Scientist: The target is carbon monoxide dehydrogenase subunit G from Bacillus, with this sequence: MNGNGSILLESSLENTWDGLFDPDILEKCMMGCKKLTHIDKNTYLAELKIGVPPVSGKYESHIVTEEVEKFKTYRLIIKAEGDSGGVEATSLINLTKETDEKTLLSYSFEAEVNGKASKVGDRILKGVGKLLIQDFFKKFGKELKKAYTI

The starting minibinder is: MSKAEKIVEKAKKKIEENPDKFDEVFEELKEAVKELKGDPEFIKQLENLADYFKKKGSLKEEIMILSLAYEAQ

Structure prediction before any mutation:
């Protein structure tokens, strides 16, 4: 399955970028994250407990960043395995400065879902993907404001 | 109204009166799936409820109700 979207963040380009690579912010924004470990420069390990019924359960996720152009773009590779199956996703993230205080984040992704989760149908799977992304960026926008605007 | 229609309409009304009751209503509908598994009318009513949440932009609730419709098949 695939998807794309954009969100306008009330944060500068530099603060938005720094937030996307801040493990403490990321841990707070990932749904159900119990532990996020920054293993090396480009690799994170996440332990997740997802409470959304069609895909609920415990997951381990390897998250790798690639093709990083600071303040512009990077590629995100996610491999997760858990109680309802697995997912392999590749995402492209782009940042555009809208104003000194606003950043447009654009994303596209392709994902392959395996196991029980793959059987629930395309509408449910696309909805779950959209929900996880929307939830992350809602929290992310709030965490950026906490970190940088007081 | 059928039994299925009554159950889902009551659930919808509870949520409209107090959105904070969604989790309680979800558990009630989940129990109803056990009783009404395979009932085409119940599945249709759950799909209509999911579409109600879709129109409101309530993505999480839409997905959760769709998962019940899937289980009811």
């Amino acid at each position: 399955m695939n998807g794309n979207g954009s969100i306008l963040l009330e944060s500068s380009l530099e603060n938005t970028w720094d937030g996307l690579f801040d493990p403490d912010i990321l841990e707070k924004c990932m749904m159900g994250c119990k532990k996020l470990t920054h293993i090396d420069k480009n690799t994170y390990l996440a332990e997740l407990k997802i409470g959304v019924p069609p895909v609920s359960g415990k997951y381990e996720s390897h998250i790798v960043t690639e093709e990083v152009e600071k303040f512009k773009t990077y590629r995100l590779i996610i491999k997760a395995e858990g109680d309802s199956g697995g997912v392999e996703a590749t995402s492209l993230i782009n940042l555009t400065k809208e104003t000194d205080e606003k950043t447009l984040l654009s994303y596209s992704f392709e994902a392959e879902v395996n196991g029980k989760a793959s059987k629930v149908g395309d509408r449910i799977l696309k909805g779950v993907g959209k929900l996880l992304i929307q939830d992350f960026f809602k929290k992310f926008g709030k965490e950026l404001k906490k970190a940088y605007t007081i | 109204m059928s039994k299925a229609e009554k159950i889902v309409e009551k659930a919808k009304k509870k949520i409209e009166e107090n959105p904070d009751k969604f989790d309680e209503v979800f558990e009630e509908l989940k129990e109803a799936v056990k009783e009404l598994k395979g009932d085409p009318e119940f599945i249709k009513q759950l799909e209509n409820l999911a579409d109600y949440f879709k129109k409101k932009g309530s993505l999480k609730e839409e997905i959760m109700i769709l998962s019940l419709a899937y289980e009811a098949q």

Colleague: All structures and binding effects here are computed predictions, not laboratory measurements.

Scientist: Relative to the starting design, our template, is Y70E in the binder's fourth helix predicted to bind more tightly or more loosely?

Colleague: More loosely. The tyrosine rests against the target's V120, whereas glutamate touches I124 and hydrogen-bonds to the backbone of G121. That bond probably cannot make up for losing a ring on a nonpolar surface.

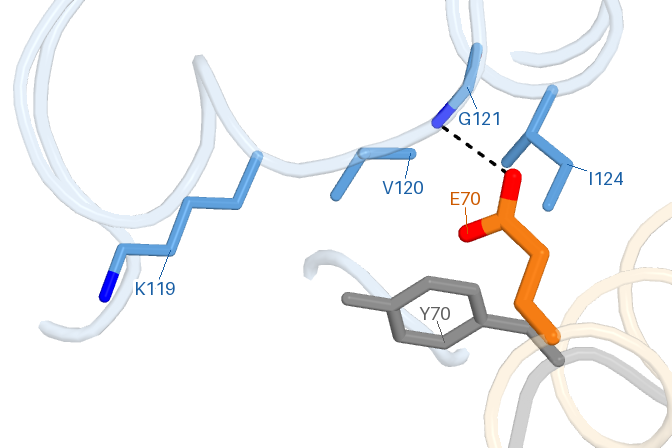
Binder mutation Y70E near target K119, V120, G121 and I124, with the old side chain gray, the new one orange and target residues blue. The close-ups each come from a single predicted structure, whose polar contacts are dashed; the text counts only contacts that most of the models share.

Scientist: Is L59A, early in the same helix, a predicted gain or loss for binding?

Colleague: A large loss. Leucine lies against the target's K130 and L131, and with alanine the binder has no reliable modelled placement. A lone methyl group is presumably too short to reach them.

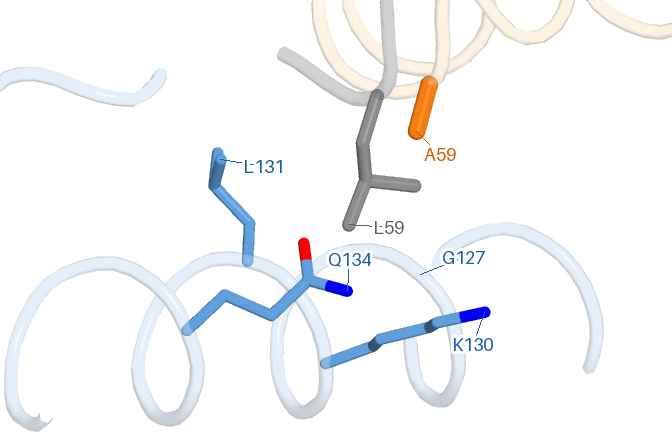
Binder mutation L59A beside target G127, K130, L131 and Q134.

Scientist: Are L66I and Y70A together expected to enhance or reduce affinity?

Colleague: They are expected to reduce it sharply. In the template, L66 nestles against the target's R123 and I124, while Y70 covers V120. With both changed, the docking becomes uncertain, and this design alone cannot divide the blame.

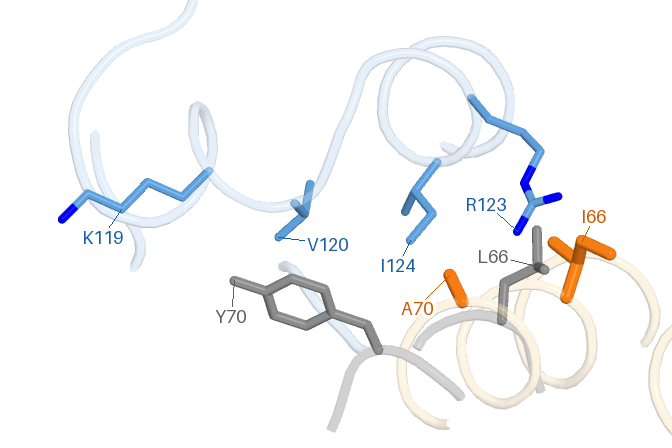
Binder mutations L66I and Y70A with target K119, V120, R123 and I124.

Scientist: Does E62D, also in helix four, make a tighter or a looser binder?

Colleague: A much looser one, by prediction. Both acids form a salt bridge with the target's R123, but the binder's I63 loses contact with target V128. Aspartate is a carbon shorter, so keeping the bridge may pull the helix out of position.

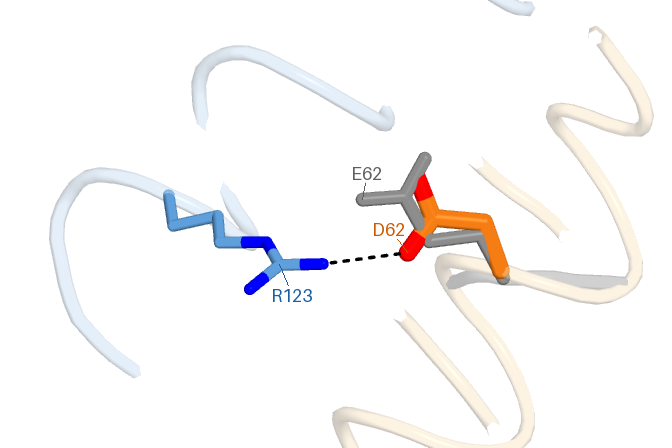
Binder mutation E62D facing target R123.

Scientist: Is D51N, in the third helix, a gain or a loss?

Colleague: Seemingly neither; the prediction is a wash. Aspartate's salt bridge to the target's R123 becomes a hydrogen bond from asparagine. A neutral partner of similar size appears sufficient here, so the template keeps D51.

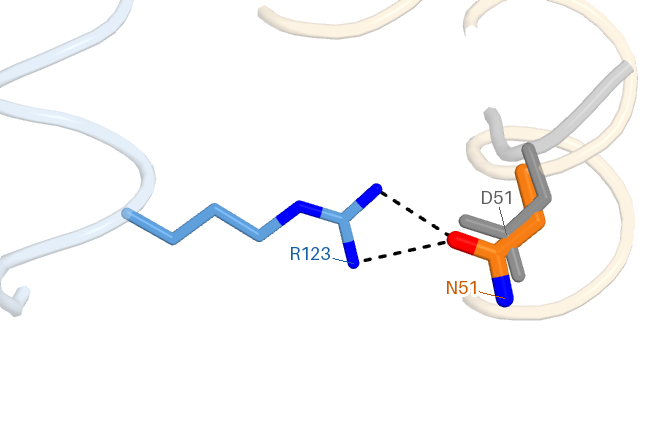
Binder mutation D51N facing target R123.

Scientist: Is L66V expected to enhance or reduce affinity?

Colleague: To reduce it greatly. Leucine fits against the target's R123 and I124, but valine yields no dependable bound arrangement. It is shorter and branches next to the backbone, which may spoil both the fit and the helix.

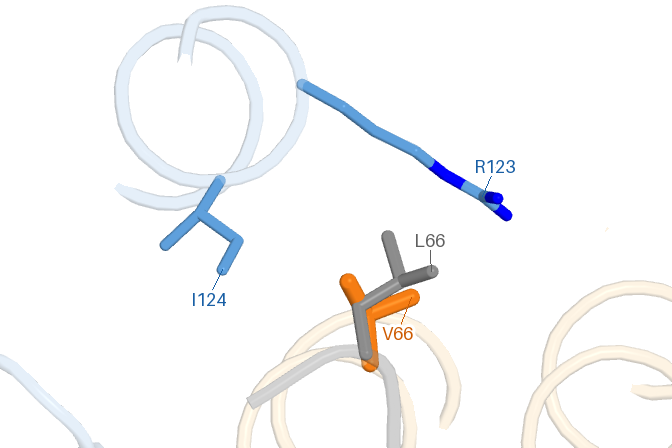
Binder mutation L66V beside target R123 and I124.

Scientist: Compared with the template, is Y70F tighter or looser?

Colleague: Neither; predicted affinity is about the same. Phenylalanine keeps the contact with the target's V120 and also reaches K119. Taken with the glutamate result, this suggests that the ring matters and the hydroxyl is dispensable. Y70 stays.

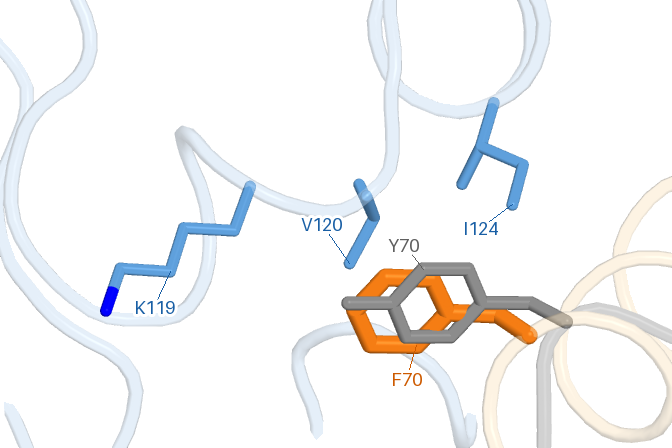
Binder mutation Y70F near target K119, V120 and I124.

Scientist: Does E62G come out as a gain or a loss?

Colleague: A heavy predicted loss, with no trustworthy placement of the binder. Glycine removes the side chain that pairs with the target's R123, and its flexibility tends to destabilize helices. Since aspartate also fares badly, this position probably needs glutamate's reach as well as its charge.

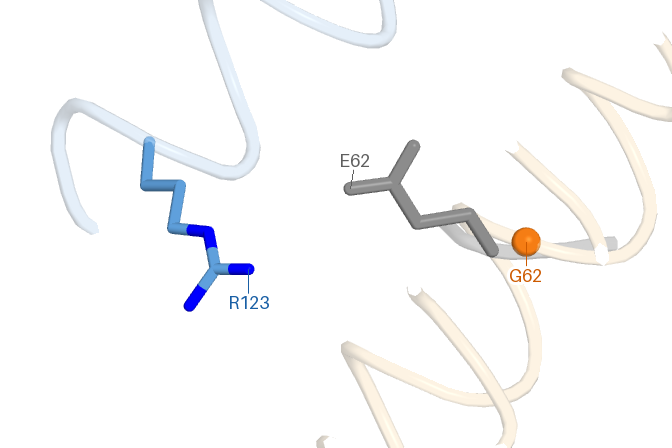
Binder mutation E62G facing target R123.

Scientist: What is L66I on its own expected to do to affinity?

Colleague: Reduce it steeply. Leucine's fit against the target's R123 and I124 gives way to an unresolved binding mode, so the earlier pair's loss needs no contribution from Y70A. Isoleucine matches leucine in size but branches like valine, which points to shape.

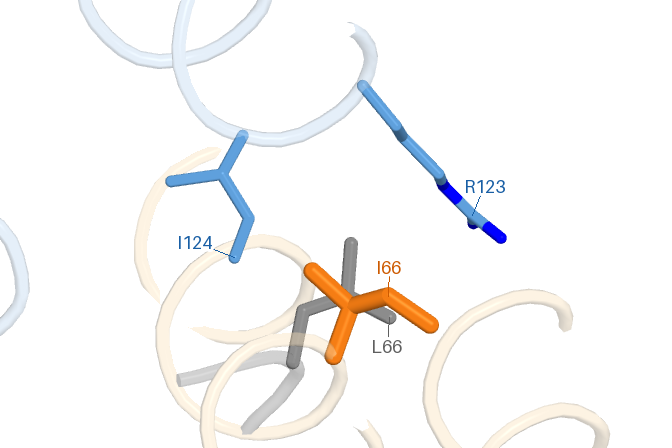
Binder mutation L66I beside target R123 and I124.

Scientist: With I63V and S67T, both in helix four, is binding tighter or looser?

Colleague: Neither, in the prediction. Isoleucine touches the target's P54, G127, V128 and L131, while valine retains only G127. Threonine sits against target P54 just as serine does. The lost contacts may be dispensable, or threonine may compensate; neither mutation is kept.

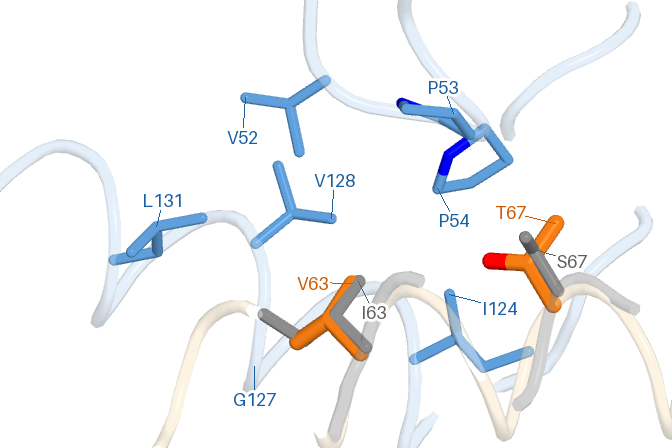
Binder mutations I63V and S67T with target V52, P53, P54, I124, G127, V128 and L131.

Scientist: Do K54L in helix three and L59F in helix four add up to a gain or a loss?

Colleague: A large predicted loss. Leucine at 54 removes a positive charge near the target's R123 and only grazes R123 and K130. Phenylalanine at 59 keeps target K130 and L131 and adds Q134, which also hydrogen-bonds to the binder's G57 backbone. These changes look favorable, so the contacts don't explain the result, and neither mutation can be singled out.

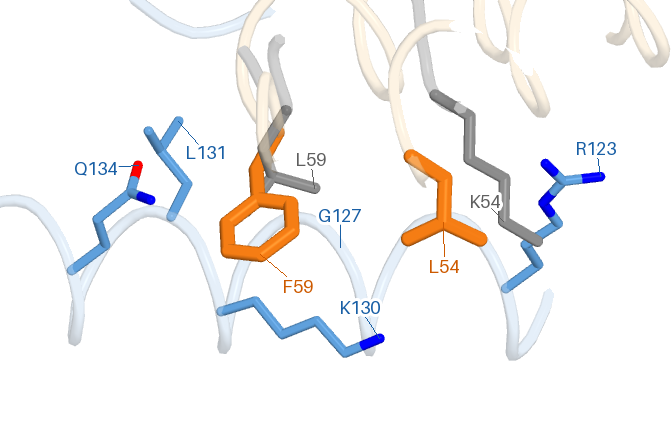
Binder mutations K54L and L59F with target R123, G127, K130, L131 and Q134.

Scientist: Is I63V combined with M64Y expected to enhance or reduce affinity?

Colleague: It is expected to enhance it, and this design becomes the template. Valine again keeps only the target's G127. Methionine at 64 touches P53 in a target loop, while tyrosine spans V52 and P53. Aromatic rings often sit well against proline, which could explain the gain, though neither mutation appears alone.

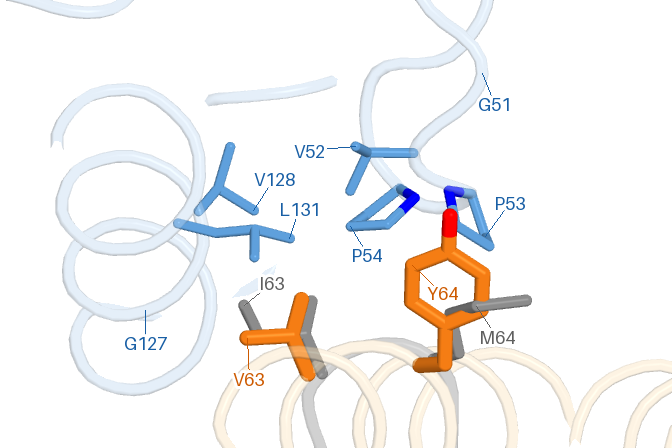
Binder mutations I63V and M64Y with target G51, V52, P53, P54, G127, V128 and L131.

Scientist: Against this template, do V63S and Y64W give a tighter or a looser binder?

Colleague: A far looser one is predicted. In place of valine on the target's G127 and tyrosine on V52 and P53, there is no clearly defined complex. Serine may be too small and polar, tryptophan too bulky, or both.

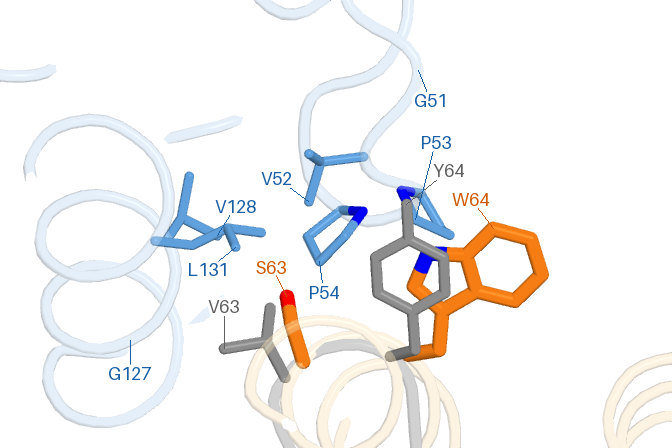
Binder mutations V63S and Y64W with target G51, V52, P53, P54, G127, V128 and L131.

Scientist: Is D51S a gain or a loss?

Colleague: A computed loss. Aspartate's salt bridge to the target's R123 dwindles to a glancing contact from serine. Neutral asparagine is tolerated in the earlier template, so serine's problem is more likely reach than charge.

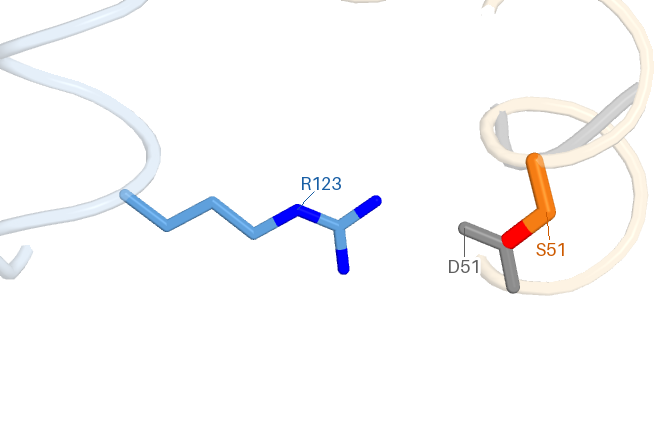
Binder mutation D51S facing target R123.

Scientist: Should we expect L66Q to enhance or reduce affinity?

Colleague: To reduce it substantially. Glutamine still lies against the target's R123 and I124, but it puts a polar amide where leucine offers hydrocarbon. Together with valine and isoleucine, it suggests that this site wants both leucine's shape and its hydrophobicity.

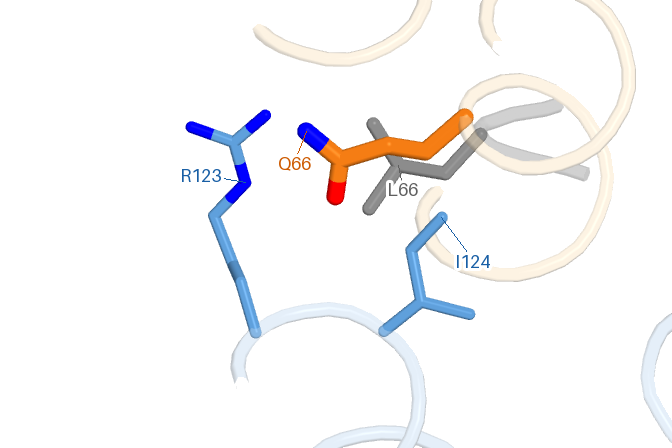
Binder mutation L66Q beside target R123 and I124.

Scientist: Relative to the template, is S67Y tighter or looser?

Colleague: Tighter, by prediction, so it is carried forward. Serine touches only the target's P54, whereas tyrosine reaches P53, P54 and V120, although the binder's Y64 lets go of target V52. The ring probably fills space between the target's loop and helix that serine or threonine leaves open.

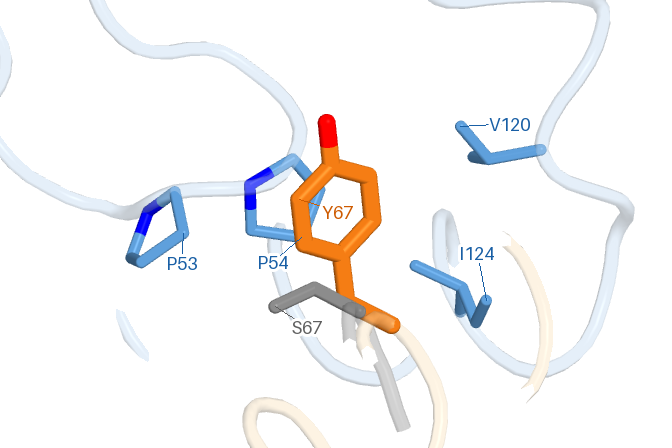
Binder mutation S67Y with target P53, P54, V120 and I124.

Scientist: Which design is best overall?

Colleague: The one carrying I63V, M64Y and S67Y. It is predicted to bind far better than the start, with a confidently modelled interface. Its sequence is: MSKAEKIVEKAKKKIEENPDKFDEVFEELKEAVKELKGDPEFIKQLENLADYFKKKGSLKEEVYILYLAYEAQ

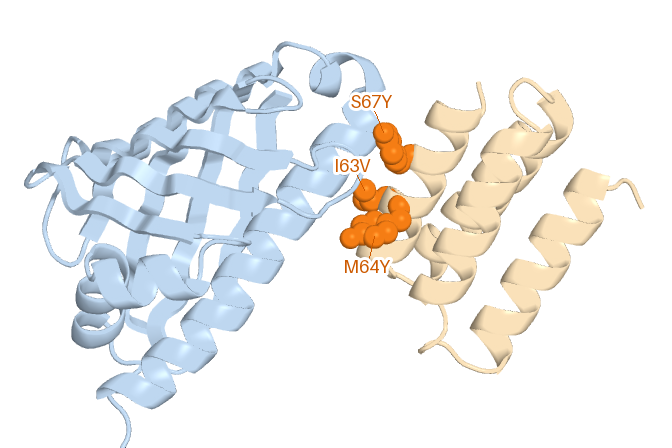
The final complex, with the target pale blue, the binder pale orange and the side chains that differ from the start as orange spheres.

Scientist: So what does this target want from a binder?

Colleague: The predictions favor a largely nonpolar face on binder helix four, with polar partners for the target's R123. Binder L59 lies on target K130 and L131, and L66 on R123 and I124. Between them, V63 meets G127 and L131 in the final model; isoleucine also serves there in the starting design.

Aromatic rings are favored around the target's proline loop and neighboring helix. Binder Y64, joined by F26 from helix two, rests on P53, while Y67 bridges P53, P54 and V120. Tyrosine or phenylalanine at 70 covers K119 and V120. For the target's R123, the predictions prefer glutamate at binder position 62, and aspartate or asparagine at 51.

They argue against shortening L59, E62 or D51, against valine, isoleucine or glutamine at 66, and against glutamate at 70. K54L with L59F and V63S with Y64W are also disfavored, though the evidence applies only to each pair as a whole.